Student: The target is the tail completion protein gp17 from Pseudomonadota: MEEDLRALLIADAGVAAAVAARVSWGGRPQGSDLPAILLHLVARPGAHLLDGPSGLVESRVQVDCWGRTYAGAKLAARAAERALDGFGRVGSGVIGGTRFQGIFRIVSRDMSEARIVDGGDVVEQLFATSMDFSIRHQEEP

The starting design is a 75-residue minibinder: SPFGDENVIRIMRIYNENDELKYIVLLVRDDDGYSLEAYEADDEDGEPIASEDLGDLPSLSDDEIDALALALVRQ

This is the structural model for those sequences.
Amino acid sequence: MEEDLRALLIADAGVAAAVAARVSWGGRPQGSDLPAILLHLVARPGAHLLDGPSGLVESRVQVDCWGRTYAGAKLAARAAERALDGFGRVGSGVIGGTRFQGIFRIVSRDMSEARIVDGGDVVEQLFATSMDFSIRHQEEP
Amino acid sequence: SPFGDENVIRIMRIYNENDELKYIVLLVRDDDGYSLEAYEADDEDGEPIASEDLGDLPSLSDDEIDALALALVRQ
């Protein structure tokens, strides 16, 4: 599922306009590589398998859209949300070896990171919009 | 993360010049309004080292909130 979710985002024209191909799993934002999207799989006890016979799974993914400004982060987040929200409810929903049955945003929050020197002066600050998505999916045979 | 609570509206991580995490500041919403809570990175489960009530948060921009968070850890 992870590889195919990344591929979904990279293939989207709106996402490409905002972050080019800078979509990756894990890590911290790097100031030289912004704007960018960082993906994290969130562990959810007891909610992994929805339908045993079909192999339908529900996963929660945190989508962190980083920018050099809040405006840049919010533009990337809007592009990612437009690409993801409702995906798989219409059409095949197939990307690579994954069938997506539906993707929905759960929650959104803002984040920032600052680096300071002694005396409190800020030498670098990065900004993000962070969104959690619910993803229903199953493997293609 | 303990900071992934839905009551947490904003998270700011503050690093020193050597990229070591020093502080985490949260913007939290509860029944009484918004507040900032600052924590030392090595005591994230402890008590905040500083806090400030912001009330209803009606007119602050994202940058203004981050400026207040930075000021809170400079005390």

Where do they meet?

Tutor: The binder's first strand pairs, backbone to backbone, with the target strand running from D110 to I116. The binder's first helix lies alongside, with its D62 and D66 against target Y70. Every structure here is computed, and each verdict on binding is a prediction from a modelled interface, not a measurement.

Student: Does Y15F, in the binder's first strand, cost us any binding?

Tutor: No, predicted binding holds. Removing the hydroxyl loses a hydrogen bond to target E113, but the ring still rests against target R28 and E113, and the backbone pairing survives. The hydroxyl seems dispensable. We stay with the starting design.

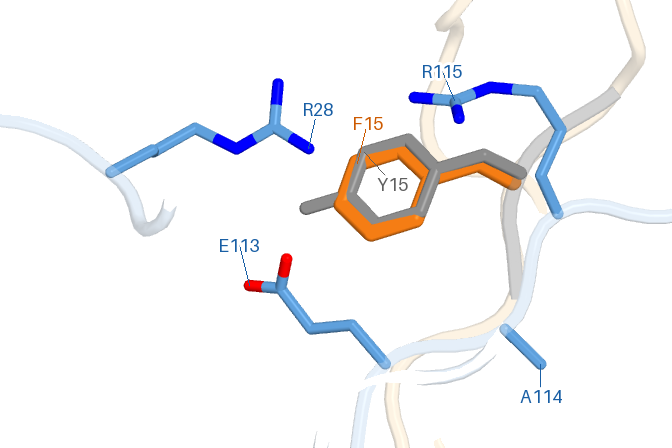
Y15F near target R28 and E113, with the old side chain gray, the new one orange and target residues blue. Throughout, dashed lines are the polar contacts of just the one model drawn; some don't hold up in repeat predictions, and the text doesn't count them.

Student: How would you categorise D66H, in the helix?

Tutor: Affinity-reducing, by prediction. The aspartate hydrogen-bonds to target Y70, S112 and Q125. Histidine keeps the last two but loses Y70, and binder D62 loses its salt bridge to target K74. A small carboxylate probably fits among these polar groups better than a ring does.

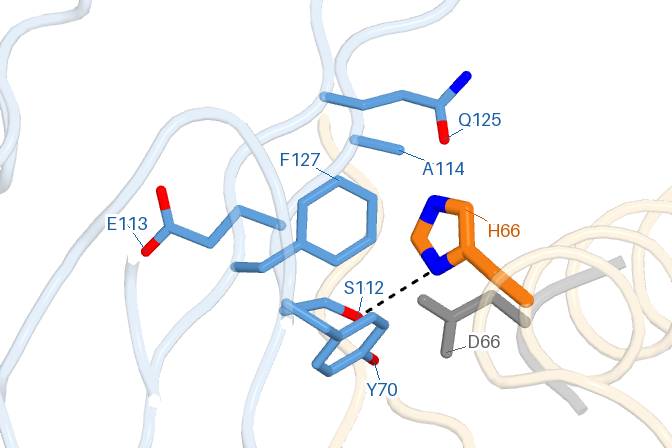
D66H with target Y70, S112 and Q125.

Student: Would you keep R13Y+E17W or drop it?

Tutor: Drop it; modelled binding suffers. The binder adopts a different pose, with position 13 pairing with target A114 and I116 instead of S112 and A114. In the following loop, W17 touches target D118, whereas E17 made a backbone bond to I116. The strand appears to have slipped, though neither substitution can be blamed individually.

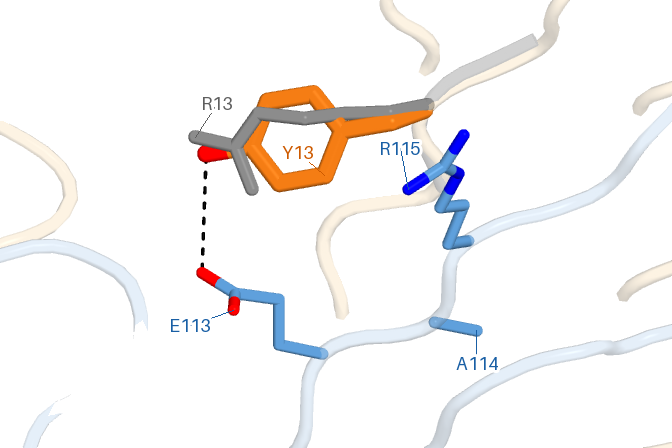
R13Y near target E113, A114 and R115, with the old binder overlaid on the new pose.

Student: Is there a price for D62N, in the helix?

Tutor: None is predicted, and no gain either. The aspartate pairs with target K74 but sits near the like-charged target D110. Asparagine gives up the salt bridge and hydrogen-bonds to D110, while binder I9 loses its backbone bond there. These changes may cancel, and the starting design stays.

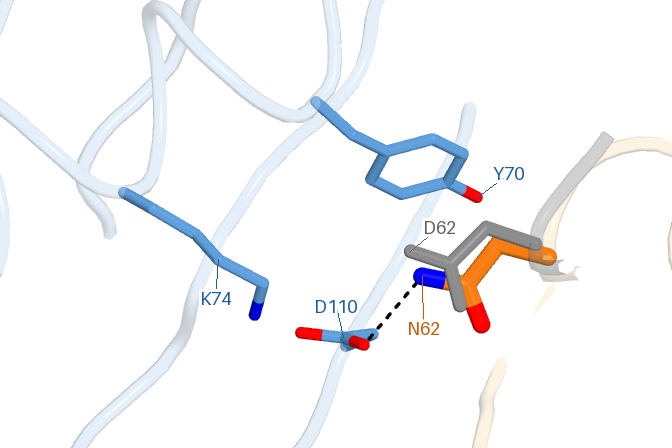
D62N with target Y70, K74 and D110.

Student: Where does R10M+D62N fall?

Tutor: It is predicted to enhance affinity and becomes the best design so far. N62 again bonds to target D110. In the strand, R10 had a salt bridge to D110 and a hydrogen bond to target Y70, while methionine only grazes both. Since D62N alone is neutral, R10M makes the difference in this pairing, though the contacts don't explain why.

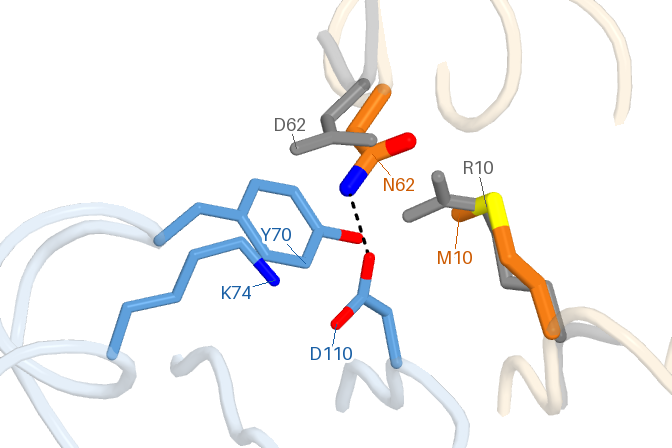
R10M+D62N with target Y70, K74 and D110.

Student: Keep or drop I9F+D66T?

Tutor: Drop it; predicted binding falls sharply. Strand position 9 keeps its backbone bond to target D110. Threonine at 66 bonds to target Q125 in place of Y70 and S112, and binder N62 lets go of D110. I suspect the helix change, but the pair doesn't isolate it.

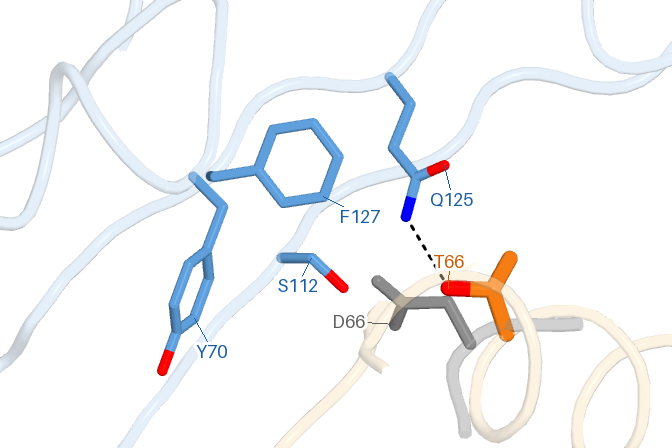
D66T with target Y70, S112 and Q125.

Student: Does I14R+D66N cost us anything?

Tutor: Yes, a great deal of predicted binding. In the strand, R14 keeps the isoleucine's contact with target I116 and adds A114. N66 holds target S112 but loses Y70, and binder R74 releases the backbone of target G120. Either the new charge beside hydrophobic residues or the missing carboxylate could be responsible.

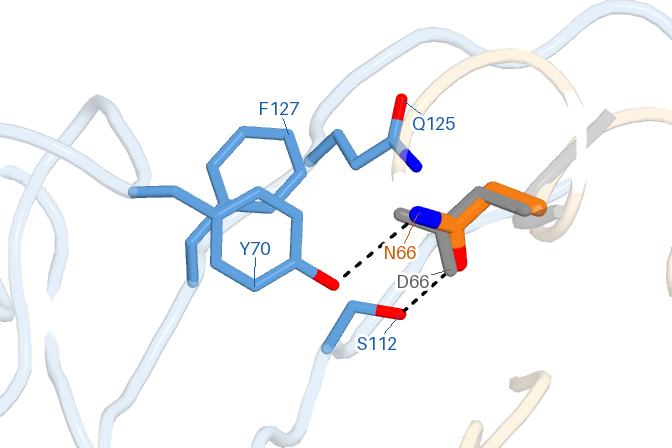
D66N with target Y70, S112 and Q125.

Student: What category is N62S?

Tutor: Strongly affinity-reducing in the model. Serine still touches target Y70 but loses the bond to D110. Binder D66 also trades its contacts with target Y70 and S112 for a bond to Q125. The smaller residue may leave this part of the helix poorly seated.

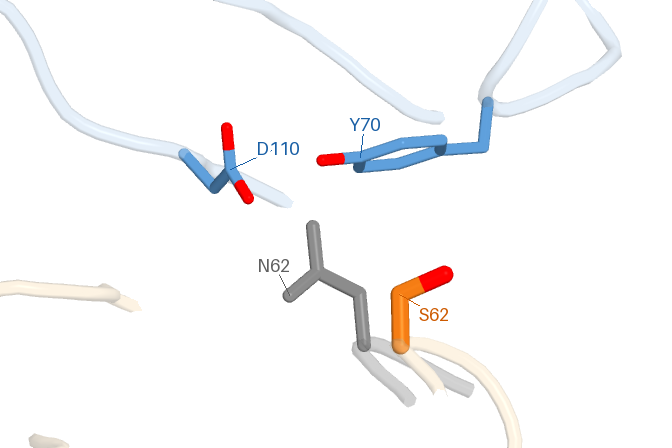
N62S with target Y70 and D110.

Student: Would you keep F3E, in the N-terminal loop?

Tutor: Either way; predicted binding barely shifts. Neither side chain makes a lasting contact with the target, which probably explains the indifference. We continue with R10M+D62N.

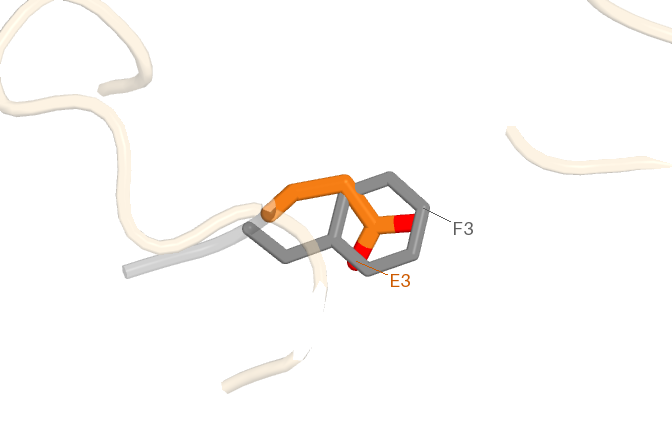
F3E, with no target residue near enough to be drawn.

Student: Do we lose anything with M10H?

Tutor: No, it gains predicted binding and becomes the best design so far. Where methionine only brushed target Y70 and D110, histidine sits against both and hydrogen-bonds to Y70. Binder N62 now also packs against D110, and D66 regains its bond to target Q125. A compact polar ring seems to suit this space.

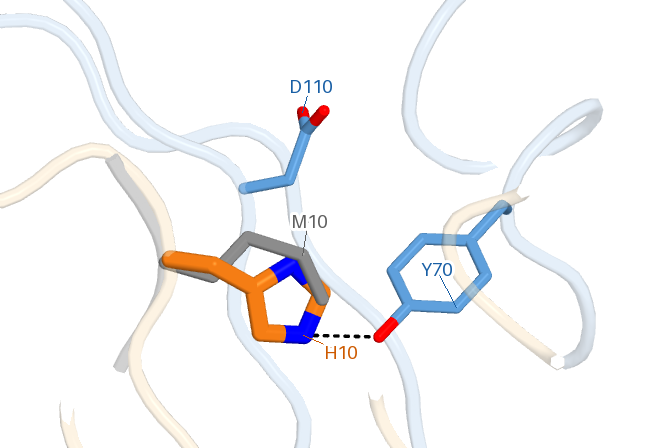
M10H with target Y70 and D110.

Student: How do you classify I9L?

Tutor: Affinity-neutral, as computed, so it isn't carried forward. Both residues bond to target D110 through the backbone, which a similar side chain would be expected to leave alone.

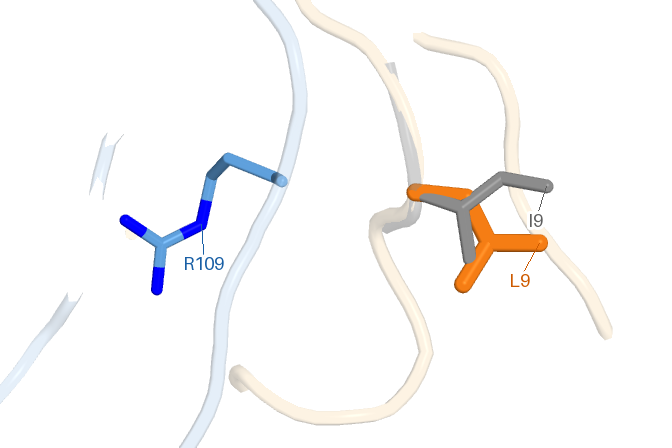
I9L near target R109.

Student: Is M12S, in the same strand, one to keep?

Tutor: Drop it; modelled binding suffers badly, and the pose changes. Methionine lightly touches target S112, A114 and Q125, and serine lightly touches A114 and I116. Such faint contacts don't explain the loss. Perhaps methionine's bulk supports the binder's own fold or holds the strand in position.

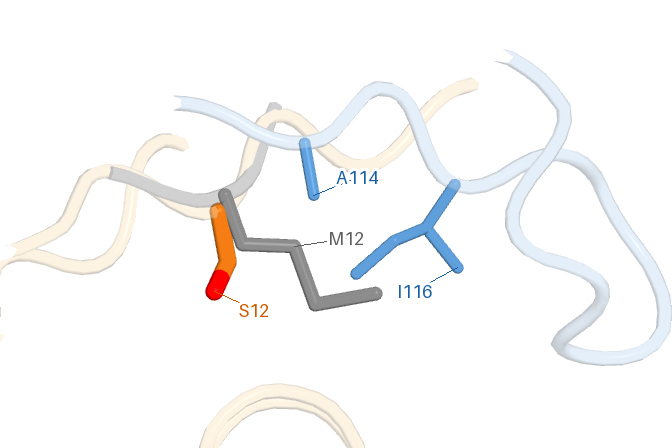
M12S near target A114 and I116, with the old binder overlaid on the new pose.

Student: Does H10Y cost us binding?

Tutor: Yes, the predicted loss is large. Tyrosine keeps the histidine's contacts and adds target M111 and a hydrogen bond to S112. However, binder I9 loses its backbone bond to target D110, and N62 no longer packs there. The longer ring may wedge the partners apart despite its extra contacts.

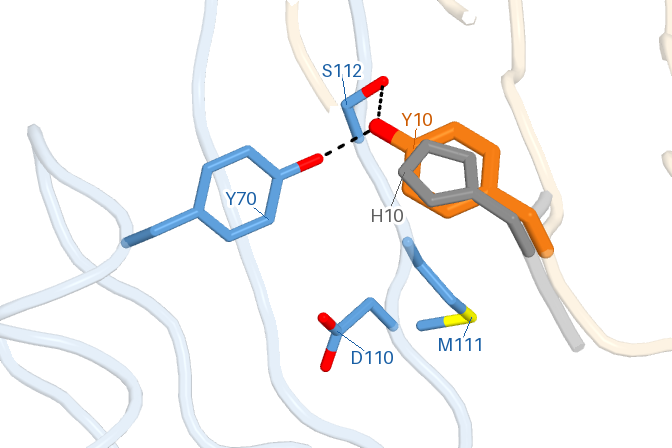
H10Y with target Y70, D110, M111 and S112.

Student: Which category fits D63I, in the helix?

Tutor: Affinity-neutral, by prediction. Both residues lean on target Y70, and isoleucine also reaches F127. The added hydrophobic contact brings no clear benefit, so D63 stays.

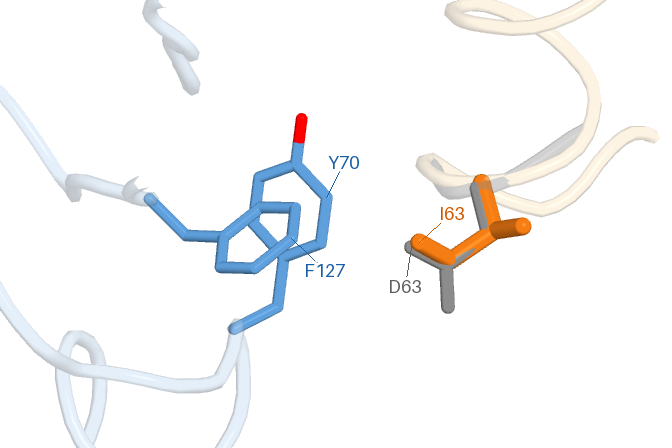
D63I with target Y70 and F127.

Student: Keep or drop H10Q+N62P?

Tutor: Either way; predicted binding is about level, so H10 and N62 stay. Glutamine preserves the hydrogen bond to target Y70, though not the packing against it. Proline lies against target Y70 and D110 without asparagine's hydrogen bond. In this combination at least, filling the space at 62 seems to be enough.

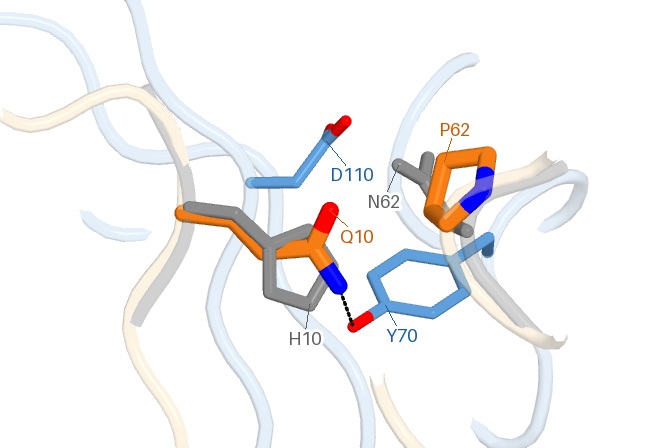
H10Q+N62P with target Y70 and D110.

Student: Is there a cost to R13L+D66Q?

Tutor: Yes, a heavy one in the model. Leucine keeps the strand pairing but cannot form the salt bridge that R13 now makes with target E113. Glutamine holds only target Q125, losing Y70 and S112, and binder H10 also leaves Y70. The loss fits the other replacements of D66, though R13L may contribute.

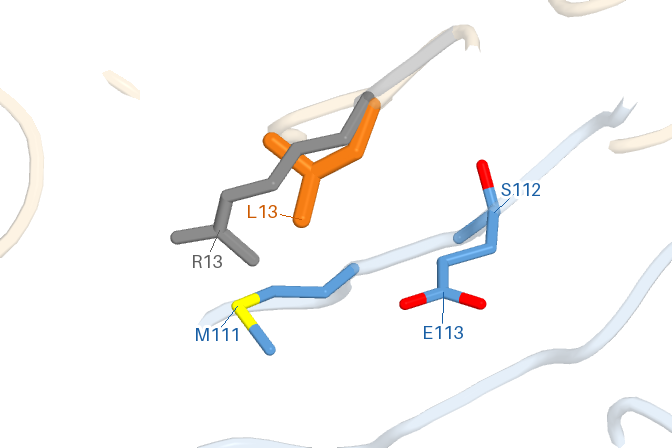
R13L with target M111, S112 and E113.

Student: How would you categorise G4I, in the N-terminal loop?

Tutor: Affinity-enhancing, by prediction, and it becomes the best design so far. Glycine has no stable contact, whereas isoleucine lies against target R109, which binder I11 gives up. Binder S1 now touches target H40 and makes a backbone bond with L41, and F3 meets target V42. A branched side chain in place of flexible glycine may settle the whole N-terminus onto the target.

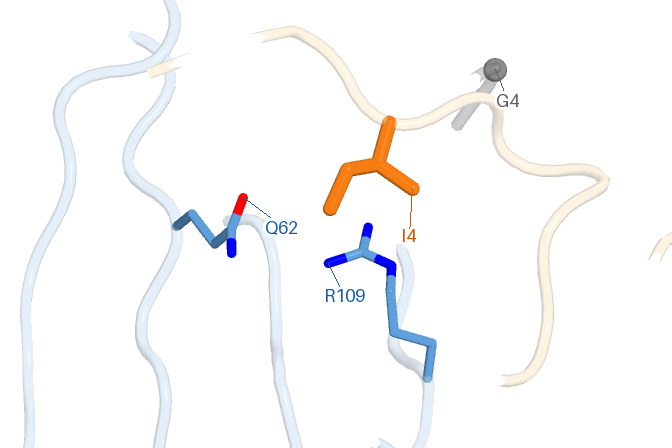
G4I near target Q62 and R109, with the old binder overlaid on the new pose.

Student: Which design is best overall?

Tutor: The one carrying G4I+R10H+D62N relative to the start. It is predicted to bind far better, with a confidently modelled interface: SPFIDENVIHIMRIYNENDELKYIVLLVRDDDGYSLEAYEADDEDGEPIASEDLGDLPSLSNDEIDALALALVRQ

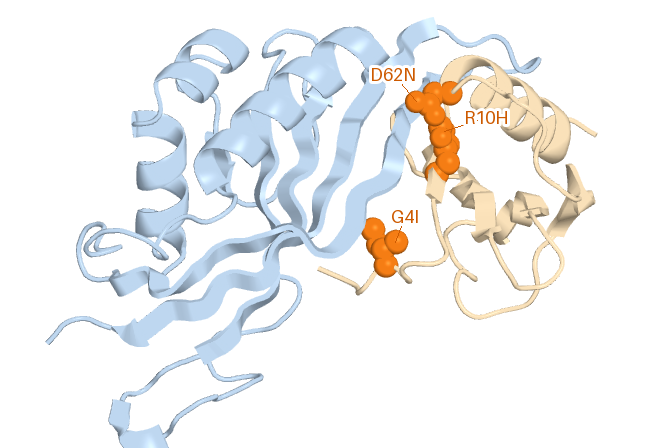
The final complex, with the target pale blue, the binder pale orange and side chains that differ from the start as orange spheres.

Student: So what does this target want from a binder?

Tutor: The predictions favor a strand, binder positions 9 to 17, paired along target D110 to I116, with a helix held against target Y70. They favor aspartate at binder 66, bonding to target Y70, S112 and Q125. Every design replacing it fares worse, although only D66H is a lone substitution.

At binder 10 they favor a medium-sized polar residue that bonds to target Y70: histidine, or glutamine alongside P62. Position 62 takes asparagine well, and isoleucine at 4 appears to anchor the N-terminus. Positions 9, 15 and 63 tolerate the single substitutions tried, as does 3 before the N-terminus docks.

The predictions argue against tyrosine at 10, serine at 12 or 62, and combinations that shift the strand pairing. Extra contacts don't appear to compensate for disturbing the strand or the network around target Y70.